The starting design is a nanobody (VHH) modelled against a bacterial calcineurin-like phosphoesterase domain-containing protein. Every structure and outcome here is computed, and none has been tested at the bench.

Target: MTTLAVIGDIHAQYHRLNSVLHRIDKEDVDGVLLVGDLGSADLSFSSLRTPERDARYLDSIERVLQMVRSLGVPLLWVPGNHDLSDLEGEGNIDFGTAKIEELVVAGIGGAGPNRFGFCYEWGEDDIRARPEPQADVLLCHCPPANTALDLAMGTHHAGSEAIMERARRHRGFLVCGHIHEAAGAVIIGDCLALNAGALGHPFGRNQVGFICRKDGIDIAIHEDLEANTTSRWERRHA

Starting binder: QVQLVETGGGLVQPGGSLRLSCTASGFIFSDYTMTWYRQAPGKQRELVAVIRSIRNSTNYTDSVRGRFTISRDNTKNMVYLQMNSLKPEDTAVYYCNVVGLESWGQGTQVTVSS

Structure prediction before any mutation:
Amino acid sequence: MTTLAVIGDIHAQYHRLNSVLHRIDKEDVDGVLLVGDLGSADLSFSSLRTPERDARYLDSIERVLQMVRSLGVPLLWVPGNHDLSDLEGEGNIDFGTAKIEELVVAGIGGAGPNRFGFCYEWGEDDIRARPEPQADVLLCHCPPANTALDLAMGTHHAGSEAIMERARRHRGFLVCGHIHEAAGAVIIGDCLALNAGALGHPFGRNQVGFICRKDGIDIAIHEDLEANTTSRWERRHA
Amino acid sequence: QVQLVETGGGLVQPGGSLRLSCTASGFIFSDYTMTWYRQAPGKQRELVAVIRSIRNSTNYTDSVRGRFTISRDNTKNMVYLQMNSLKPEDTAVYYCNVVGLESWGQGTQVTVSS
């Protein structure tokens, strides 16, 4: 049995991150996955950058990563669309893969296809052109299009068709964030997809996801620590 | 309220040893993962070592692995850091912390200098 915690759009909300880490610490997790949008709002739009804002943003990234590493378990992450696309750091698997226990995790940072002027945005064909490695978990910032996971403001689907195409071909888990209010999971063919929800503003909550593979069953869990609610989805993997 | 008091720092020559202690109060100590951080001048605070409440499992940052040992005594509400084969780059203020809380003490200074 392998259990991974999943933390959504942190946006340097340290108080909420502390609460979530306290909750994760009570579980015997094998690792943590961060779906992106880790740092402070000092990097909101690329047109507003200064050396001082960049420094505060980078300090916030380092602080977030150090806080999560205090759990003493493996950490894998990707940058979000509000993060630098070339953000360095141990555990960043954008354009790559890594392994936690028996699970291979492949990373896709950033978001698209809409372009708002944030630091890490792409078009659908950028994703279609990327290698598609064999993996058990897709760690994506951007959710698959036209599901409950990409429904913004209850009215608009803001996910990616290219990510949906990958989800339709994937056997295993997909974990995502980006759409702060769309926490939950759906089944897409053989893929169990989870949006962990956000800690960051707007719509941030003390919330956390878990994914677990046990005895040929894939399990996704979402916990809202403020509402004291737990939701669970299952899919037979094999 | 959470209180953390670090002791045991000092001046030591390269290759020397020190044992840091942290006394904790204001929470159920045995239920929480404890950590040591350090902060060198002009640098951000960095994680050094972790001892989890689950199975007392330990982990270390690469630069101290094999030289430092974290341990805990749940009957005394204490966490320790045994530091061996000390190097000048280990010079820092050392802080203990509890996972999920950002309550910091004054820390204890470790200086490794010839």

Numbering runs sequentially along each chain, without an antibody scheme. The binder lies across two target helices and their adjoining loops. CDR1 meets the target's His22 and Asp25, CDR2 reaches the loops around Asp28 and Gly72, and CDR3 touches Asn18, Asp25 and Ser70. The framework rests on the helix bearing Gln66 and Ser70. Each step swaps binder residues in the baseline, the best design so far.

## Step 1

Q: The binder's Arg52 forms a salt bridge with the target's Asp25, hydrogen-bonds to the Glu27 backbone and packs against Leu71 and Val73. Binder Gly100 grazes target Asn18 and His22, and binder Glu102 rests on Asn18. What would you anticipate from R52Y/G100M/E102D?

A: A large decline in predicted binding, with no reliable pose. Losing arginine's charge is a plausible cause, but the swaps cannot be separated here.

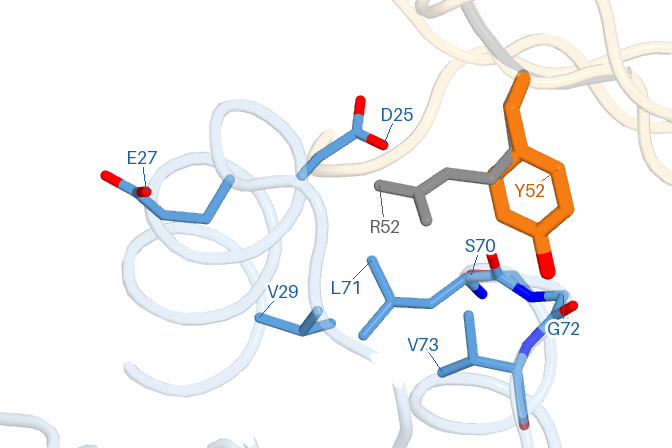
R52Y on the earlier design's pose near target Asp25 and Glu27, with the old side chain gray, the new orange and the target blue. Each close-up shows one of several predicted models, with close polar atoms joined by dashes; only those that persist from model to model count as bonds in the text.

## Step 2

Q: Binder Tyr32 packs against and hydrogen-bonds to target His22, binder Thr33 hydrogen-bonds to target Asp25, and binder Val50 lies on target Ser70 and Gly72. Would Y32Q/T33A/V50I be preferred over the baseline?

A: No, the baseline is predicted to bind far better. The variant finds no convincing placement. Losing a ring and threonine's hydroxyl, or crowding by isoleucine, could each contribute.

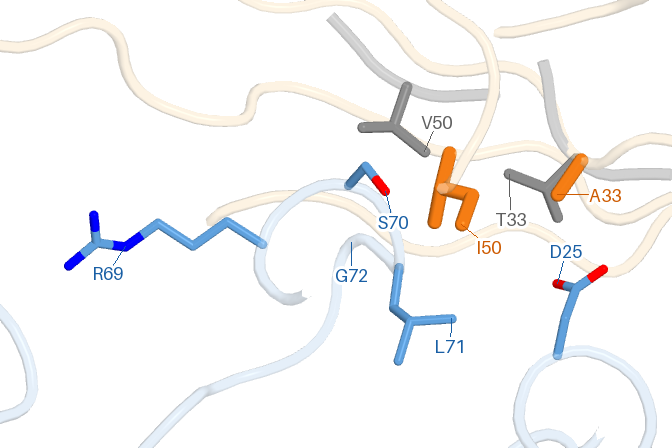
V50I and T33A with target Asp25, Ser70 and Gly72.

## Step 3

Q: Binder Arg52 pairs with target Asp25, which binder Ser53 only brushes. Briefly: R52Y/S53T and binding?

A: The pair greatly impairs predicted binding, leaving the pose uncertain. Tyrosine has now featured in two losses, though never alone.

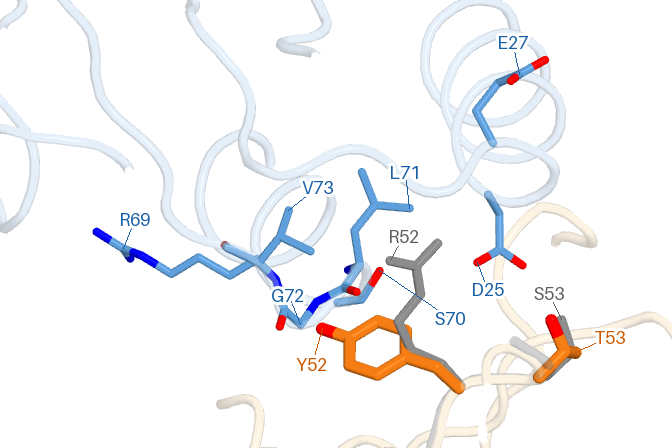
R52Y/S53T on the earlier design's pose, near target Asp25 and Glu27.

## Step 4

Q: Binder Arg52 also leans on the target's nonpolar Leu71 and Val73. Could R52F cost the binder some grip?

A: Yes, the modelled grip loosens sharply, and no dependable pose remains. This isolates position 52: a ring apparently cannot replace arginine's polar contacts in this baseline.

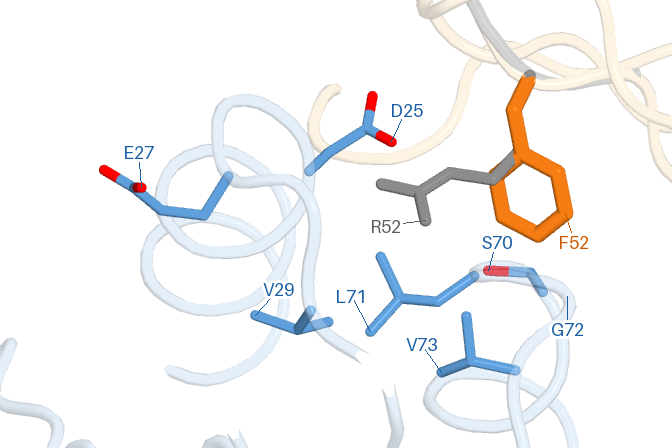
R52F on the earlier design's pose, near target Asp25, Leu71 and Val73.

## Step 5

Q: Is R52L, a smaller nonpolar swap for the arginine spanning target Asp25 and Leu71, likely to hurt?

A: Yes, predicted binding suffers badly, again without a settled pose. Ring bulk alone therefore seems an unlikely explanation.

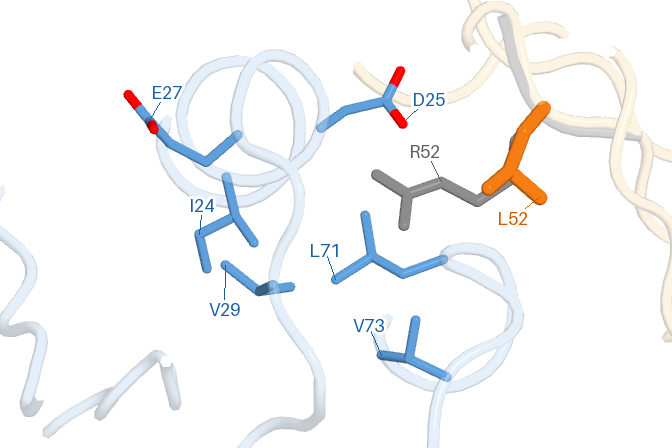
R52L on the earlier design's pose, near target Asp25, Leu71 and Val73.

## Step 6

Q: R52K keeps the positive charge facing target Asp25 and the Glu27 backbone. Which direction does predicted affinity move?

A: Steeply downward, with no trustworthy placement. This baseline may need arginine's longer reach and flat guanidinium group, which can donate hydrogen bonds in several directions.

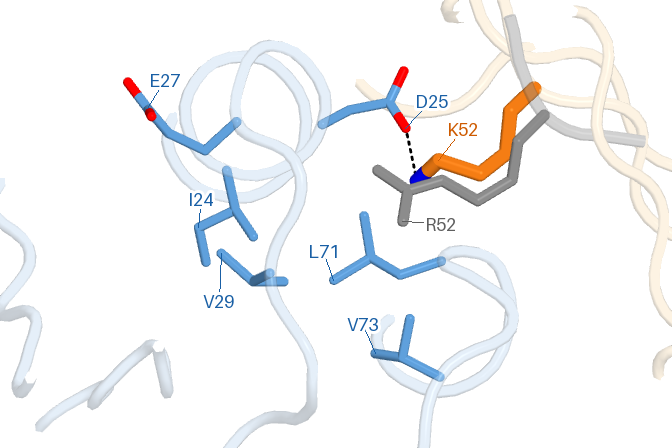
R52K with target Asp25, Glu27 and Val73.

## Step 7

Q: Binder Glu102 packs against target Asn18. What would you expect from E102S?

A: A decline in predicted binding. Serine gains a hydrogen bond to Asn18, while binder Gln44 loses its bond to the target's Asp59 backbone. That loss, or the missing negative charge, may outweigh the gain.

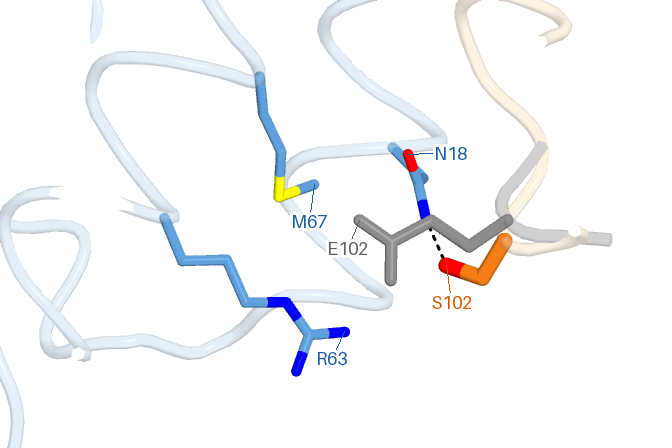
E102S with target Asn18, Arg63 and Met67.

## Step 8

Q: Binder Arg52 and Val99 both touch target Asp25, and the valine also meets Ser70. Would R52G/V99A be preferred?

A: No, the baseline is far ahead in predicted binding. The variant has no credible pose. Both swaps remove contact surface, and the earlier results suggest that losing Arg52 could suffice.

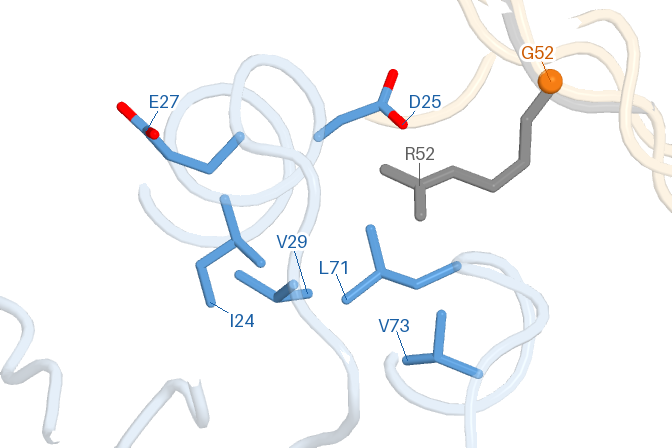
R52G on the earlier design's pose, near target Asp25, Glu27 and Leu71.

## Step 9

Q: Binder Tyr32 holds target His22, binder Ser53 skims target Asp25, and binder Glu102 lies against target Asn18. Briefly: Y32R/S53R/E102D and binding?

A: Predicted binding improves, and all three swaps enter the baseline. Arg32 keeps the packing and hydrogen bonding with His22, Arg53 packs against Asp25 and bonds to its backbone, and Asp102 only grazes Asn18.

Binder Arg52 shifts onto target Gly72, giving up its Asp25 salt bridge and Glu27 backbone bond, and binder Ile54 also leaves Glu27. Added positive charge may suit this acidic patch, though no swap earns the credit alone.

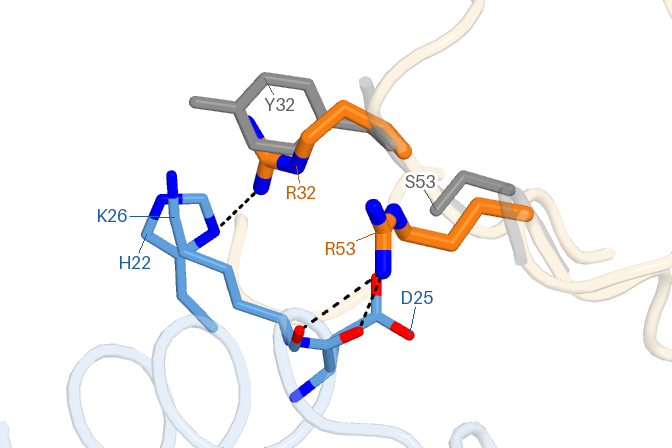
Y32R and S53R with target His22, Asp25 and Lys26.

## Step 10

Q: Binder Arg52 now bonds to the target's Leu71 backbone and packs against Gly72 and Val73, while binder Asn59 brushes Gly72. Could R52K/N59M cost some grip?

A: No, the predicted grip stays about the same, and the baseline stands. Lys52 keeps only the Gly72 contact, while Met59 packs against target Arg69 and Gly72. Binder Leu47 gains packing on target Gln66, but binder Arg55 loses its salt bridge to target Asp28.

Unlike in step 6, lysine is tolerated, perhaps because position 52 no longer anchors Asp25, or because methionine compensates.

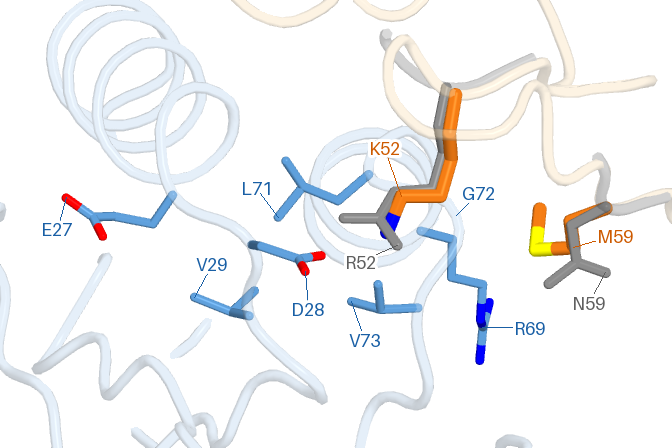
R52K/N59M with target Arg69, Leu71 and Gly72.

## Step 11

Q: Binder Arg32 packs against and hydrogen-bonds to target His22, and binder Asp102 lightly touches target Asn18. Is R32W/D102M likely to hurt?

A: Yes, predicted binding falls a long way. Trp32 packs against His22 without the hydrogen bond, and Met102 rests on Asn18. Binder Arg45 loses its backbone bond to target Gln66, although binder Arg52 regains the Asp25 salt bridge. Packing seems a poor substitute for polar chemistry at one or both positions.

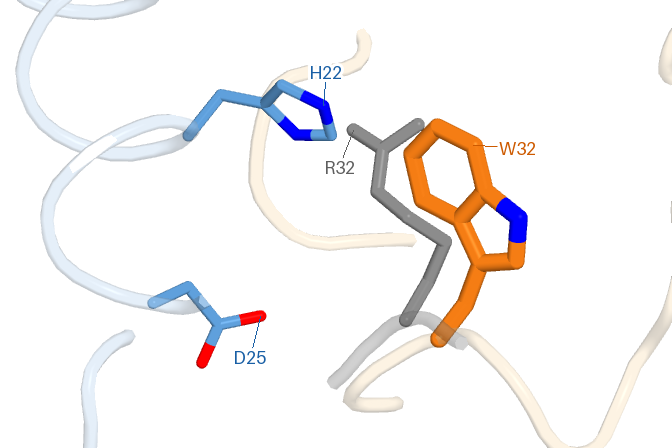
R32W with target His22 and Asp25.

## Step 12

Q: Binder Arg53 lies against target Asp25 and bonds to its backbone. Which way does predicted affinity move with R53E?

A: Far downward. Glu53 makes no lasting contact, probably because Asp25 and its acidic neighbours repel it. Binder Arg52 and Ile54 return to target Glu27 without making up the loss.

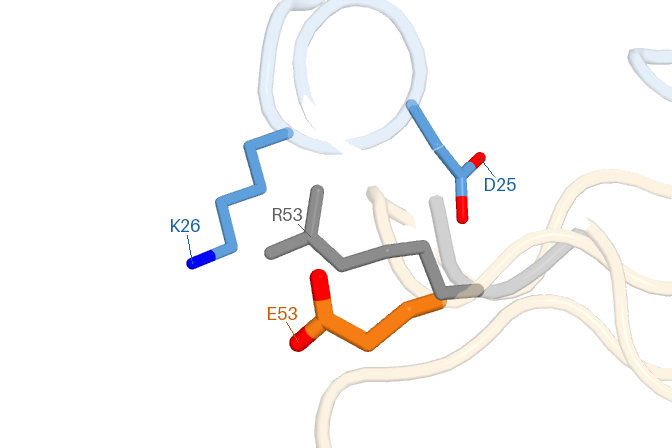
R53E with target Asp25 and Lys26.

## Step 13

Q: Binder Asp31 only skims target Asp25, as binder Leu101 does target Asn18. What would you anticipate from D31E/L101D?

A: An improvement in predicted binding, so both swaps are carried forward. Glu31 and Asp101 touch the same partners just as lightly, and the contacts do not explain the gain.

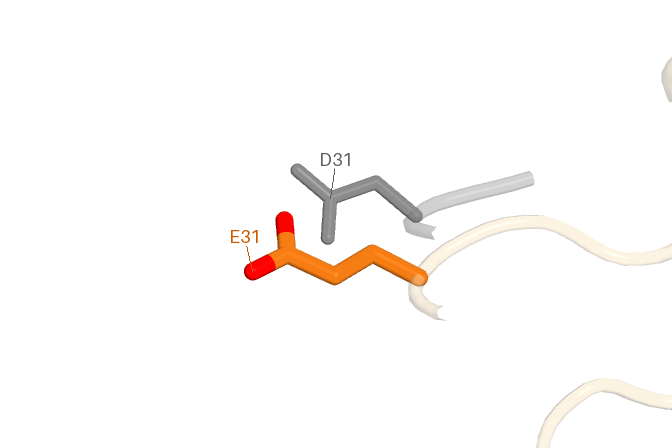
D31E, with no target residue close enough to be drawn.

## Step 14

Q: Binder Val99 nestles among target Leu21, Asp25, Ser70 and Leu71. Would V99Y be preferred?

A: No, the baseline is predicted to bind far better. The variant cannot be placed reliably, most likely because tyrosine overfills a snug, partly nonpolar hollow.

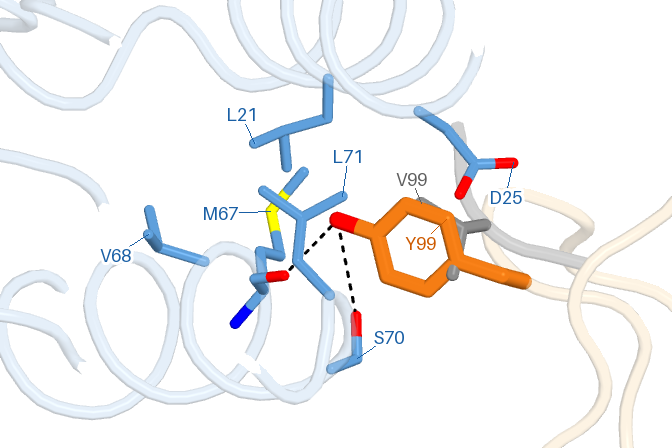
V99Y with target Leu21, Asp25, Ser70 and Leu71.

## Step 15

Q: Binder Arg32 holds target His22 and now also forms a salt bridge with Asp25. Binder Arg55 pairs with target Asp28, and binder Asn59 grazes target Gly72. Briefly: R32H/R55S/N59Y and binding?

A: The set impairs predicted binding. His32 only brushes His22 and Asp25, Ser55 has no steady partner, and Tyr59 skims target Arg69 and Gly72. The lost salt bridges are likely culprits, though their shares are unknown.

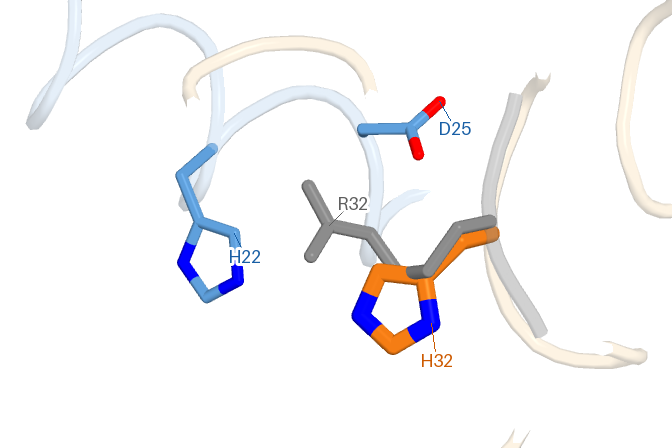
R32H with target His22 and Asp25.

## Step 16

Q: Binder Arg53 bonds to the backbone of target Asp25 and Lys26 and packs against Lys26. Could R53H cost some grip?

A: No, the predicted grip tightens, and His53 joins the baseline. It keeps only the Asp25 backbone bond. A compact, mostly neutral donor may avoid both repulsion from Lys26 and the acidic clash suspected for glutamate.

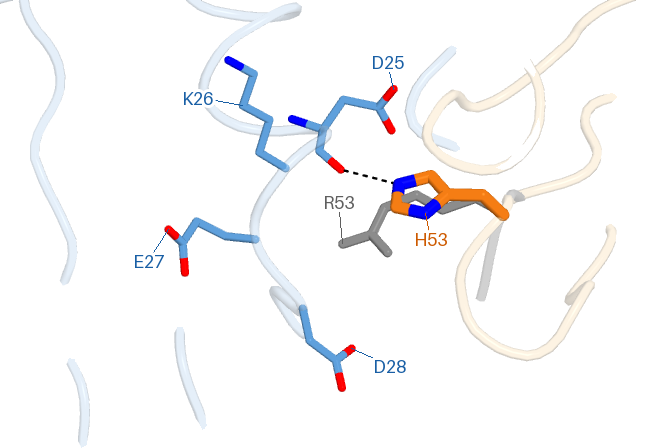
R53H with target Asp25, Lys26, Glu27 and Asp28.

## Step 17

Q: Binder Glu31 grazes target Asp25, and binder Gly100 sits lightly by target Asn18, Leu21 and His22. Is E31K/G100L likely to hurt?

A: Yes, predicted binding drops sharply. Lys31 finds no stable contact, and Leu100 packs against Leu21 and His22. Binder Arg32 loses its hold on His22 and Asp25. Binder Arg52 returns to target Asp25 and Glu27, and binder Asn59 settles on target Gly72. Leucine may crowd Arg32 out, or lysine may repel it.

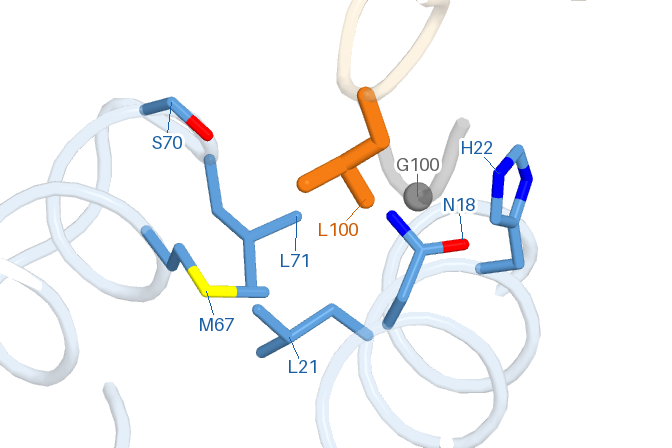
G100L with target Asn18, Leu21 and His22.

## What the target wants

The best design comes from step 16. It carries D31E/Y32R/S53H/L101D/E102D, has a confidently modelled interface, and is predicted to bind far better than the start.

Final binder: QVQLVETGGGLVQPGGSLRLSCTASGFIFSERTMTWYRQAPGKQRELVAVIRHIRNSTNYTDSVRGRFTISRDNTKNMVYLQMNSLKPEDTAVYYCNVVGDDSWGQGTQVTVSS

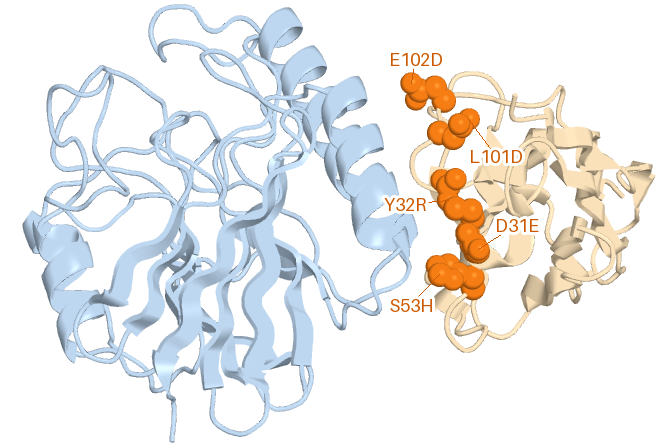
The final complex, with the target pale blue, the binder pale orange and side chains that differ from the start as orange spheres.

The predictions favor hydrogen-bond donors along the target's His22 to Asp28 stretch. Binder Arg32 spans His22 and Asp25, binder Thr33 bonds to Asp25, binder His53 to its backbone, and binder Arg55 pairs with Asp28. Arginine remains the safest choice at binder position 52, although it ends up packing against target Gly72 and Val73.

Elsewhere they favor modest side chains, with binder Val99 against target Leu21, Ser70 and Leu71, and binder Thr35, Leu47 and Val50 around Ser70. The backbone of binder Arg45 and Leu47 holds target Gln66, while binder Asp102 bonds to target Asn18. Acidic residues at binder positions 31 and 101 help as a pair, for unclear reasons.

The predictions argue against nonpolar swaps at binder position 52, an acid at 53 and a large ring at 99. More tentatively, since those swaps came in groups, they discourage bulk at 100 and anything that breaks Arg32's hydrogen bond to the target's His22.